The target is a DUF4314 domain-containing protein, possibly a single domain of it.

Target sequence: MKQRIYIAYGSNMSKIQMARRCPDAVLAGTGRIRGYELLFKGSLTGCYATIEKKADAFVPVVFWRISSADERRLDAYEGFPRFYYKKEVEMETDDGTVCGLVYIMREDRRFGIPEDWYYQNMEQEYRKFGFDLSVLRAGLRHSRERMEGTRVRLIAMDDRQAPPRGTEGTVQFVDDAGTIHVQWDTGSSLGLVPGADEWEVIE

Starting nanobody, numbered sequentially along the chain: EVQLVESGGGLVQAGGSLRLFCAASGFLSRLDNMAWLRQAPGKRREWVALIQFDDVTFYADSVKDRFTISRDNAKNTVSLQMNSLKPEDTAIYFCARRTKFGRRLWGQGTQVTVSS

All structures here are computed, and every verdict on binding rests on a predicted interface, not a measurement.

We begin with L50D+F58G+R104N, which replaces the nanobody's Leu50 and Phe58 in CDR2 and Arg104 in CDR3. We cannot say what they touch, because the starting design has no reliable placement on the target. The variant ranks worse. Its placement is just as uncertain, so contacts offer no explanation.

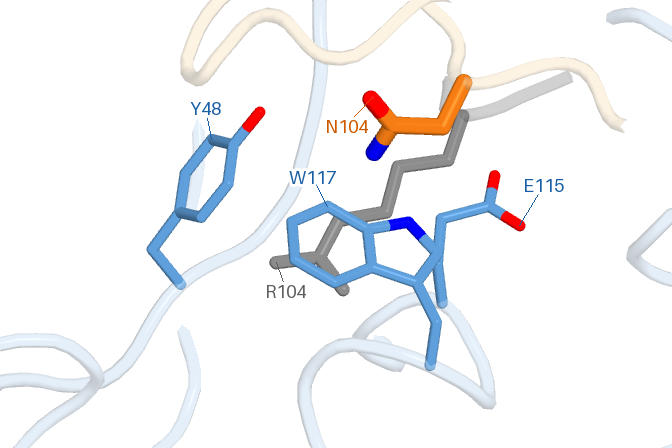
R104N near target Tyr48, Glu115 and Trp117, with the old binder laid onto the new pose, the old side chain in gray, the new one in orange and target residues in blue. Only one of the repeated predictions is pictured each time, with dashes for its possible hydrogen bonds; some don't hold up in repeat predictions, and the text doesn't count them.

Again from the start, F58Y+R98T+K100Y adds a hydroxyl to Phe58 and removes the positive charges of CDR3's Arg98 and Lys100, none of which has known partners. This combination underperforms in silico and still finds no dependable pose.

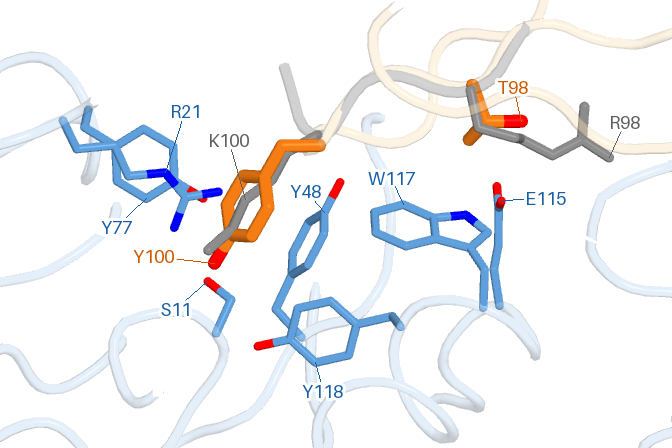
K100Y and R98T near target Tyr48, Tyr77, Glu115 and Trp117, with the old binder laid onto the new pose.

F53M+R104S trades the CDR2 ring of Phe53 for a flexible chain and shrinks Arg104, both with unknown contacts. It ranks worse than the start. The binding mode remains unresolved, and we keep the original sequence.

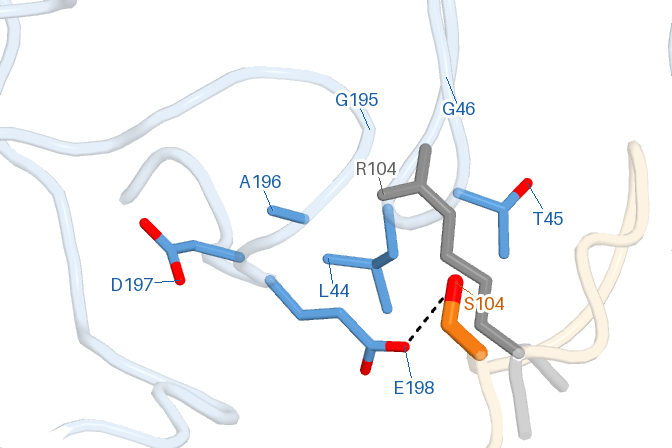
R104S with target Leu44 to Gly46 and Gly195 to Glu198.

The next step, L31G+Q52T+K100R, alters Leu31 in CDR1, Gln52 in CDR2 and Lys100 in CDR3, again with no trustworthy contacts to go on. It is predicted to stabilize the complex and becomes the parent sequence, the design we build on and compare against.

Now we have a pose to read. Gly31 makes no consistent contact, and Thr52 only grazes target Trp117. Arg100 lies against the target's Tyr48 and Tyr77, hydrogen-bonds to the Tyr77 backbone and forms a salt bridge with Glu78, while its own backbone bonds to Thr45. Arginine's flat, charged tip suits a site with both rings and an acid. That makes it a plausible contributor, but the three changes share the credit.

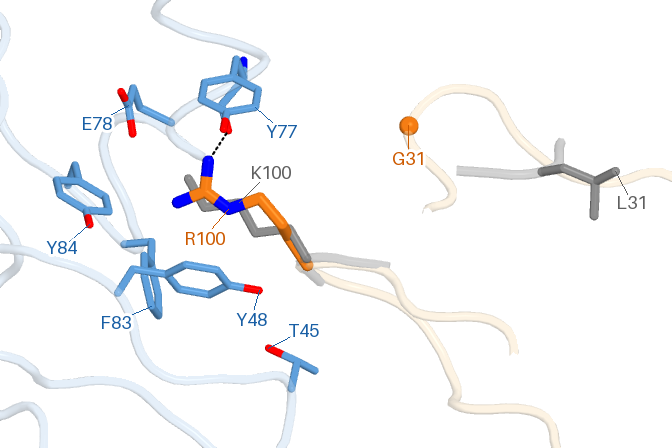
K100R and L31G, with target Thr45, Tyr48, Tyr77, Glu78 and Tyr84.

N33D puts a charge on CDR1's Asn33, which lightly brushes target Trp117. The result ranks worse than the parent sequence, and the pose becomes uncertain again. The two side chains are nearly the same shape, so a likely cost is placing a carboxylate beside a hydrophobic ring with nothing to compensate it.

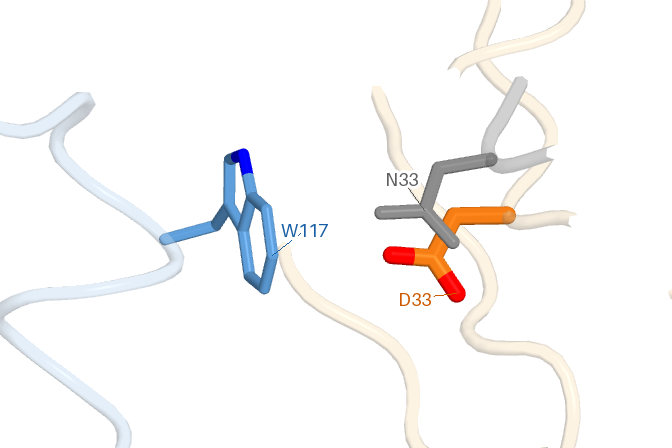
N33D beside target Trp117.

D54E lengthens CDR2's Asp54, which rests against Gln17 and Arg20 on a target helix. This variant outperforms the parent sequence in silico by a wide margin, and we carry it forward.

Glu54 keeps those neighbors and also reaches Arg21, forming a salt bridge. Elsewhere, binder Phe53 loses contact with Arg21, and binder Arg104 meets target Gly195. The extra methylene probably lets the acid settle more comfortably against this positively charged patch.

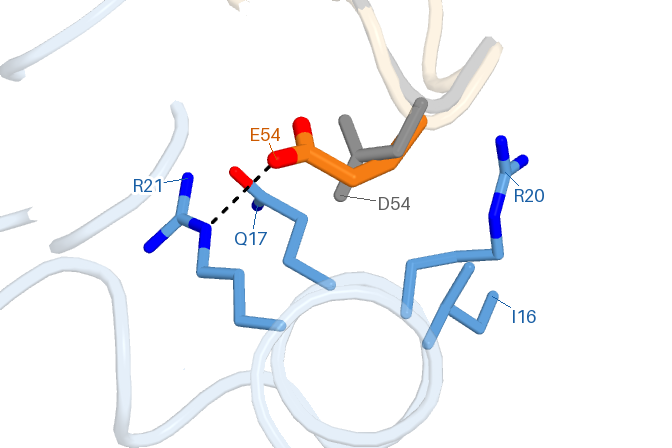
D54E with target Ile16, Gln17, Arg20 and Arg21.

We revisit N33D with Glu54 in place, and Asn33 still at the edge of target Trp117. The change is predicted to destabilize the complex. This time the pose holds, and Asp33 makes the same glancing contact. Contacts alone do not explain the loss, though it again fits a penalty for charge near the ring.

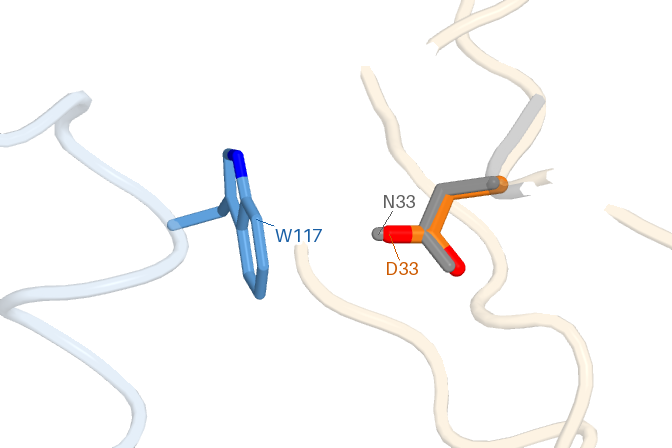
N33D and target Trp117 in the Glu54 background.

F58K replaces Phe58, whose ring sits against Trp117, Gln120 and Asn121 on another target helix. The variant ranks far worse and can no longer be placed with confidence. Lysine presumably cannot reproduce the broad, nonpolar face that phenylalanine offers this surface, and it brings a charge that prefers water.

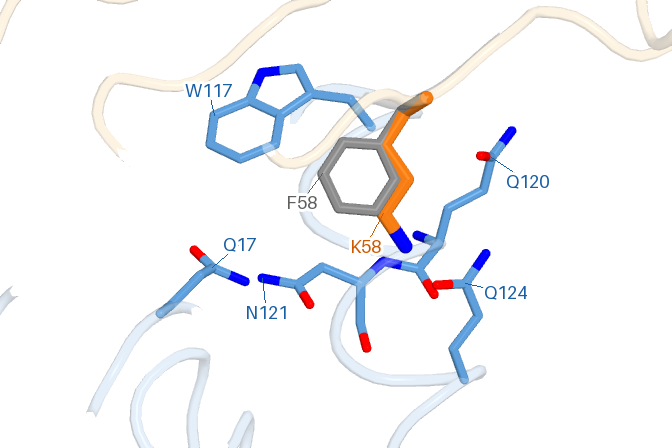
F58K with target Trp117, Gln120, Asn121 and Gln124, the variant laid onto the earlier design's pose.

T99H+G102V changes two CDR3 residues near Arg100. Thr99 skims target Thr45 and Tyr48, and Gly102 skims Thr45. The pair is predicted to stabilize the complex greatly, giving us a new parent sequence.

His99 and Val102 touch the target as lightly as their predecessors did. Arg100, however, exchanges a hydrogen bond to Tyr77 for one to Tyr84, keeping its bond to the Tyr77 backbone, and Arg104 leaves Gly195. Direct contacts do not account for so large a gain. Valine is more constrained than glycine and may help set the loop's shape, but neither change is tried alone.

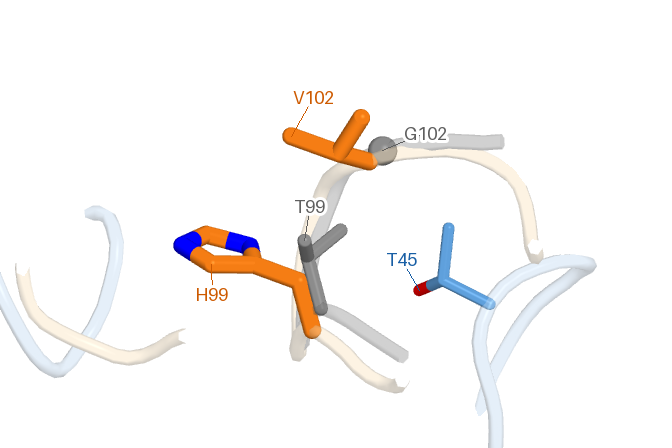
T99H and G102V beside target Thr45.

Now consider F53S+E54D+R98Y. Phe53 just reaches target Arg20, and Glu54 pairs with Arg21. Arg98 lies against target Glu115, forms a salt bridge with it and hydrogen-bonds to the Gly195 backbone. The variant underperforms badly in silico.

Ser53 makes no lasting contact. Asp54 packs less extensively but does form the Arg21 salt bridge, so that bridge alone is unlikely to explain glutamate's earlier advantage. Tyr98 keeps the packing and the hydrogen bond but loses the charge pairing with Glu115. Any of these losses could contribute.

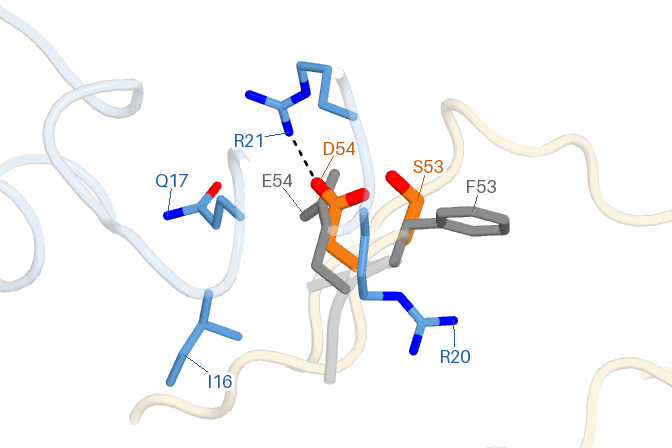
E54D and F53S with target Ile16, Gln17, Arg20 and Arg21.

F53Y+E54G+F58Y stays within CDR2, where Phe53 grazes target Arg20, Glu54 engages Gln17, Arg20 and Arg21, and Phe58 now spans Trp117, Gln120, Asn121 and Gln124. A large destabilization of the complex is predicted.

Tyr53 has no regular partner, and Gly54 gives up the salt bridge, retaining only a trace of contact with Arg20. Tyr58 hydrogen-bonds to Gln17, but of its former neighbors keeps only Asn121. The binder's Tyr59 also loses a backbone bond to Gln120, and its Phe101 comes off Tyr77. The new hydrogen bond seems poor compensation for weakening the hold on both helices.

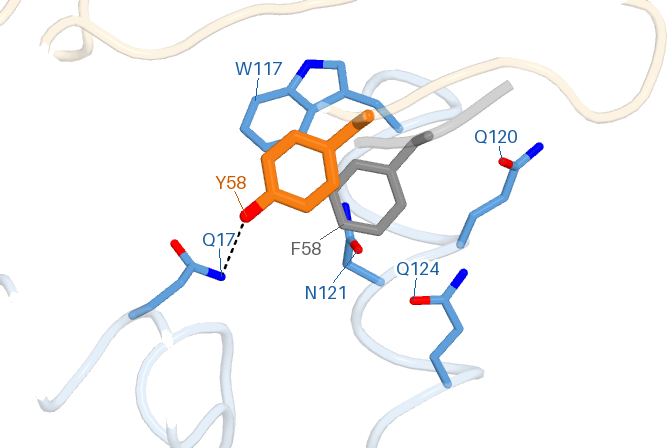
F58Y with target Gln17, Trp117, Gln120, Asn121 and Gln124.

R30V+L50N+R100S reaches into every CDR. Arg30 brushes target Arg20 and Arg21, Leu50 leans on Trp117, and Arg100 holds its network around Tyr48, Tyr77, Glu78 and Tyr84. This step ranks far worse.

Val30 remains peripheral, and Asn50 still meets Trp117, though with a polar group. Ser100 keeps the Thr45 backbone bond and the Tyr48 contact but loses the rest, while Arg98 loses packing with Glu115 and its bond to Gly195. New contacts appear elsewhere, but the shortened residue 100 is a likely source of the net loss.

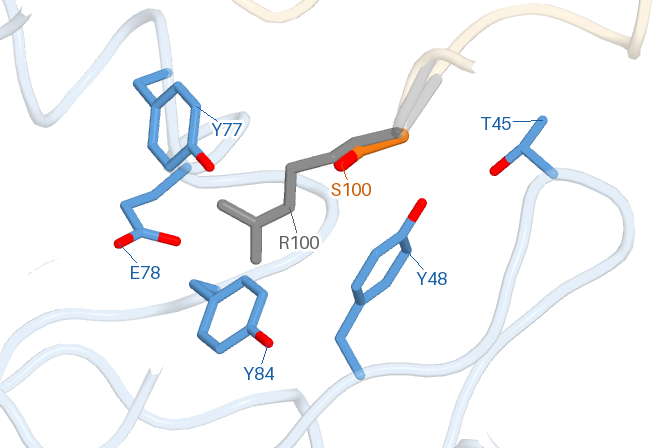
R100S with target Thr45, Tyr48, Tyr77, Glu78 and Tyr84.

R104F replaces an arginine that forms a salt bridge with target Glu115, hydrogen-bonds to the Asp197 backbone and lies against Glu198. The ranking is essentially unchanged, and we keep the parent sequence.

Phe104 settles against Gly195, Ala196 and Glu198. Binder Arg103 picks up a salt bridge with Glu198 and binder Arg44 meets Val193, while Arg98 loses its packing with Glu115. New packing and a neighbor's charge apparently offset the lost polar bonds.

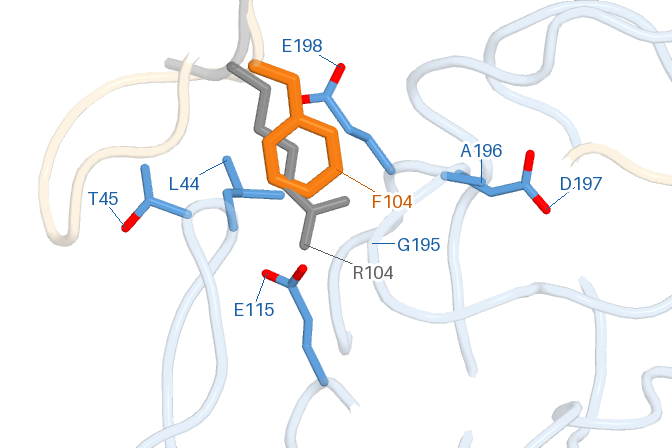
R104F with target Glu115 and Gly195 to Glu198.

S29F+G31N+T57P changes Ser29 and Gly31 in CDR1 and Thr57 in CDR2, none of which consistently touches the target. It performs about as well as the parent sequence in silico and is not adopted.

Phe29 and Pro57 stay clear, and Asn31 only grazes target Arg20. Binder Phe53 gains packing and a backbone bond with Arg20, while binder Asp55 loses its salt bridge there and Val56 leaves Gln17. These shifts may simply cancel.

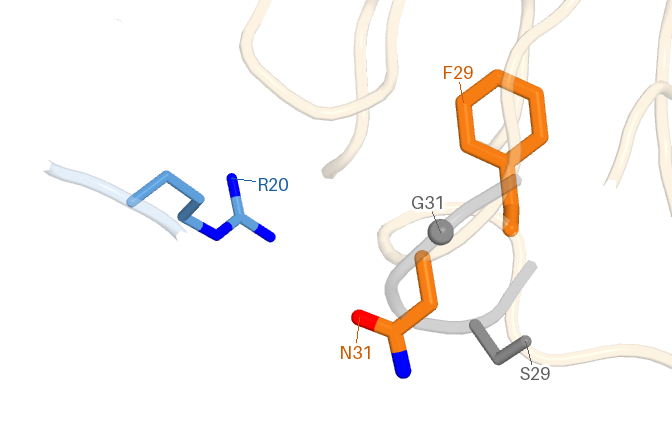
G31N and S29F with target Arg20, the old binder laid onto the new pose.

R100E reverses the charge of the residue that pairs with target Glu78 and engages Thr45, Tyr48, Tyr77 and Tyr84. On its own, this change is predicted to destabilize the complex severely.

Glu100 preserves the Thr45 backbone bond and the Tyr48 contact, but loses Tyr77 and Tyr84 and puts a negative charge close to Glu78. Binder Phe101 gains contact with Tyr84, evidently not enough. As with serine, the likely lesson is that this site needs arginine's long, positive side chain, and here repulsion probably adds to the cost.

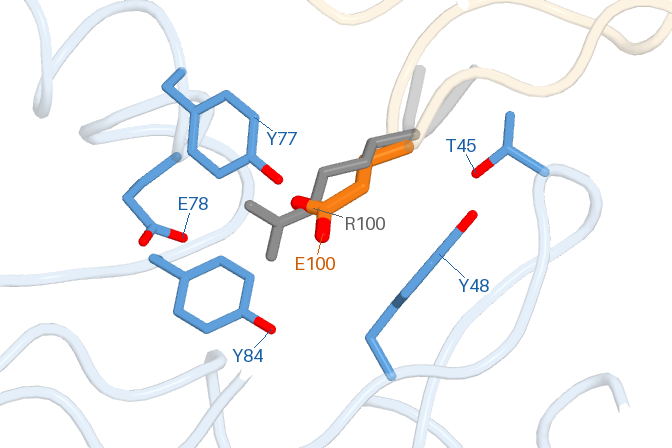
R100E with target Thr45, Tyr48, Tyr77, Glu78 and Tyr84.

L50F+T52A enlarges Leu50, which lies on target Trp117, and trims Thr52, which lightly meets Gln17 and Trp117. The pair ranks worse.

Phe50 still contacts Trp117, Ala52 grazes only Gln17, and Glu54 gains a hydrogen bond to Gln17. The contacts give no clear reason for the decline. The larger ring may fit less well, or the threonine may be missed.

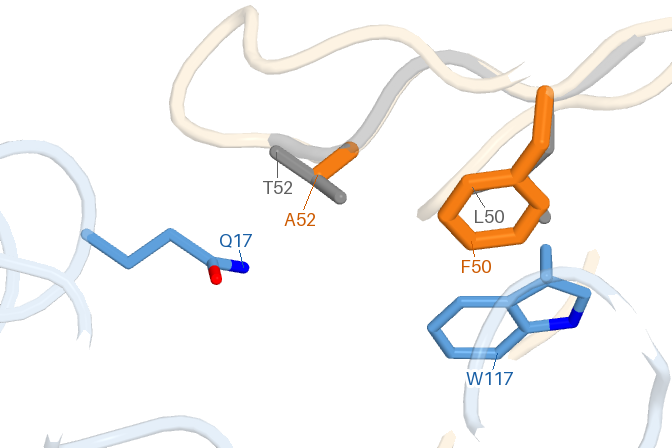
L50F and T52A with target Gln17 and Trp117.

L50F+E54R again replaces the leucine on target Trp117, and reverses the charge of Glu54, the partner of Arg21. It heavily underperforms the parent sequence in silico, and no credible pose remains. An arginine facing target Arg20 and Arg21 would be expected to repel them, although Phe50 may share the blame.

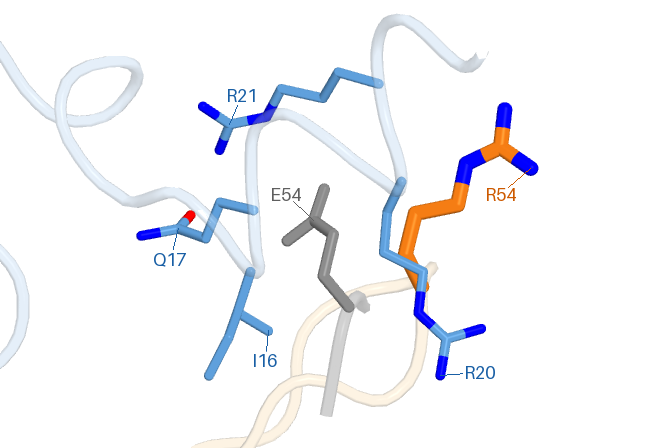
E54R with target Ile16, Gln17, Arg20 and Arg21.

The best design overall carries L31G+Q52T+K100R, D54E and T99H+G102V. It ranks far better than the start and has a confidently predicted interface.

Its sequence is: EVQLVESGGGLVQAGGSLRLFCAASGFLSRGDNMAWLRQAPGKRREWVALITFEDVTFYADSVKDRFTISRDNAKNTVSLQMNSLKPEDTAIYFCARRHRFVRRLWGQGTQVTVSS

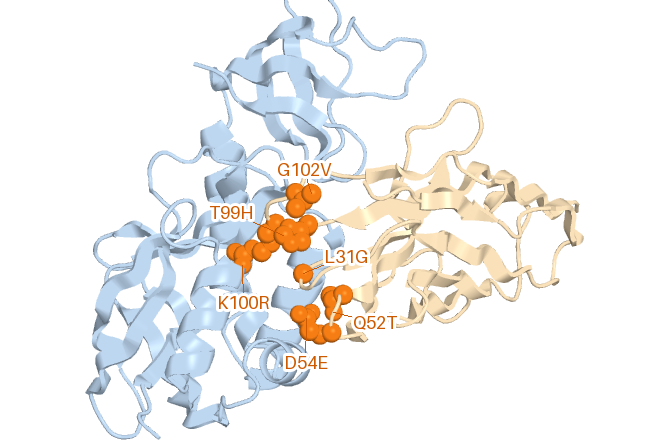
The whole final complex, with the target in pale blue, the binder in pale orange and the side chains that differ from the start as orange spheres.

So what does this target want? The predictions favor arginine at binder position 100, among the target's tyrosines and paired with Glu78, with Phe101 beside it against Tyr77 and Phe83. They favor glutamate at 54, facing Arg20 and Arg21 alongside Asp55, and phenylalanine at 58, across the helix bearing Trp117. His99 and Val102 help as a pair, perhaps by shaping CDR3. Leu50 on Trp117 and Arg98 at Glu115 look worth keeping, though they are changed only in combinations.

The binder's framework also contributes in the model, though no step tests it. Arg44 and Arg45 pair with the target's Asp158, Asp159 and Asp197, Trp47 lies on Asp116 and Trp117, and Leu37 and Trp106 meet Ala196.

Binder positions 29, 31, 57 and 104 appear tolerant of the changes tried on the established pose. The predictions argue against aspartate at 33 or lysine at 58 beside Trp117, against removing the long side chains at 54 and 100, and against facing either the target's arginine patch or its Glu78 with a like charge.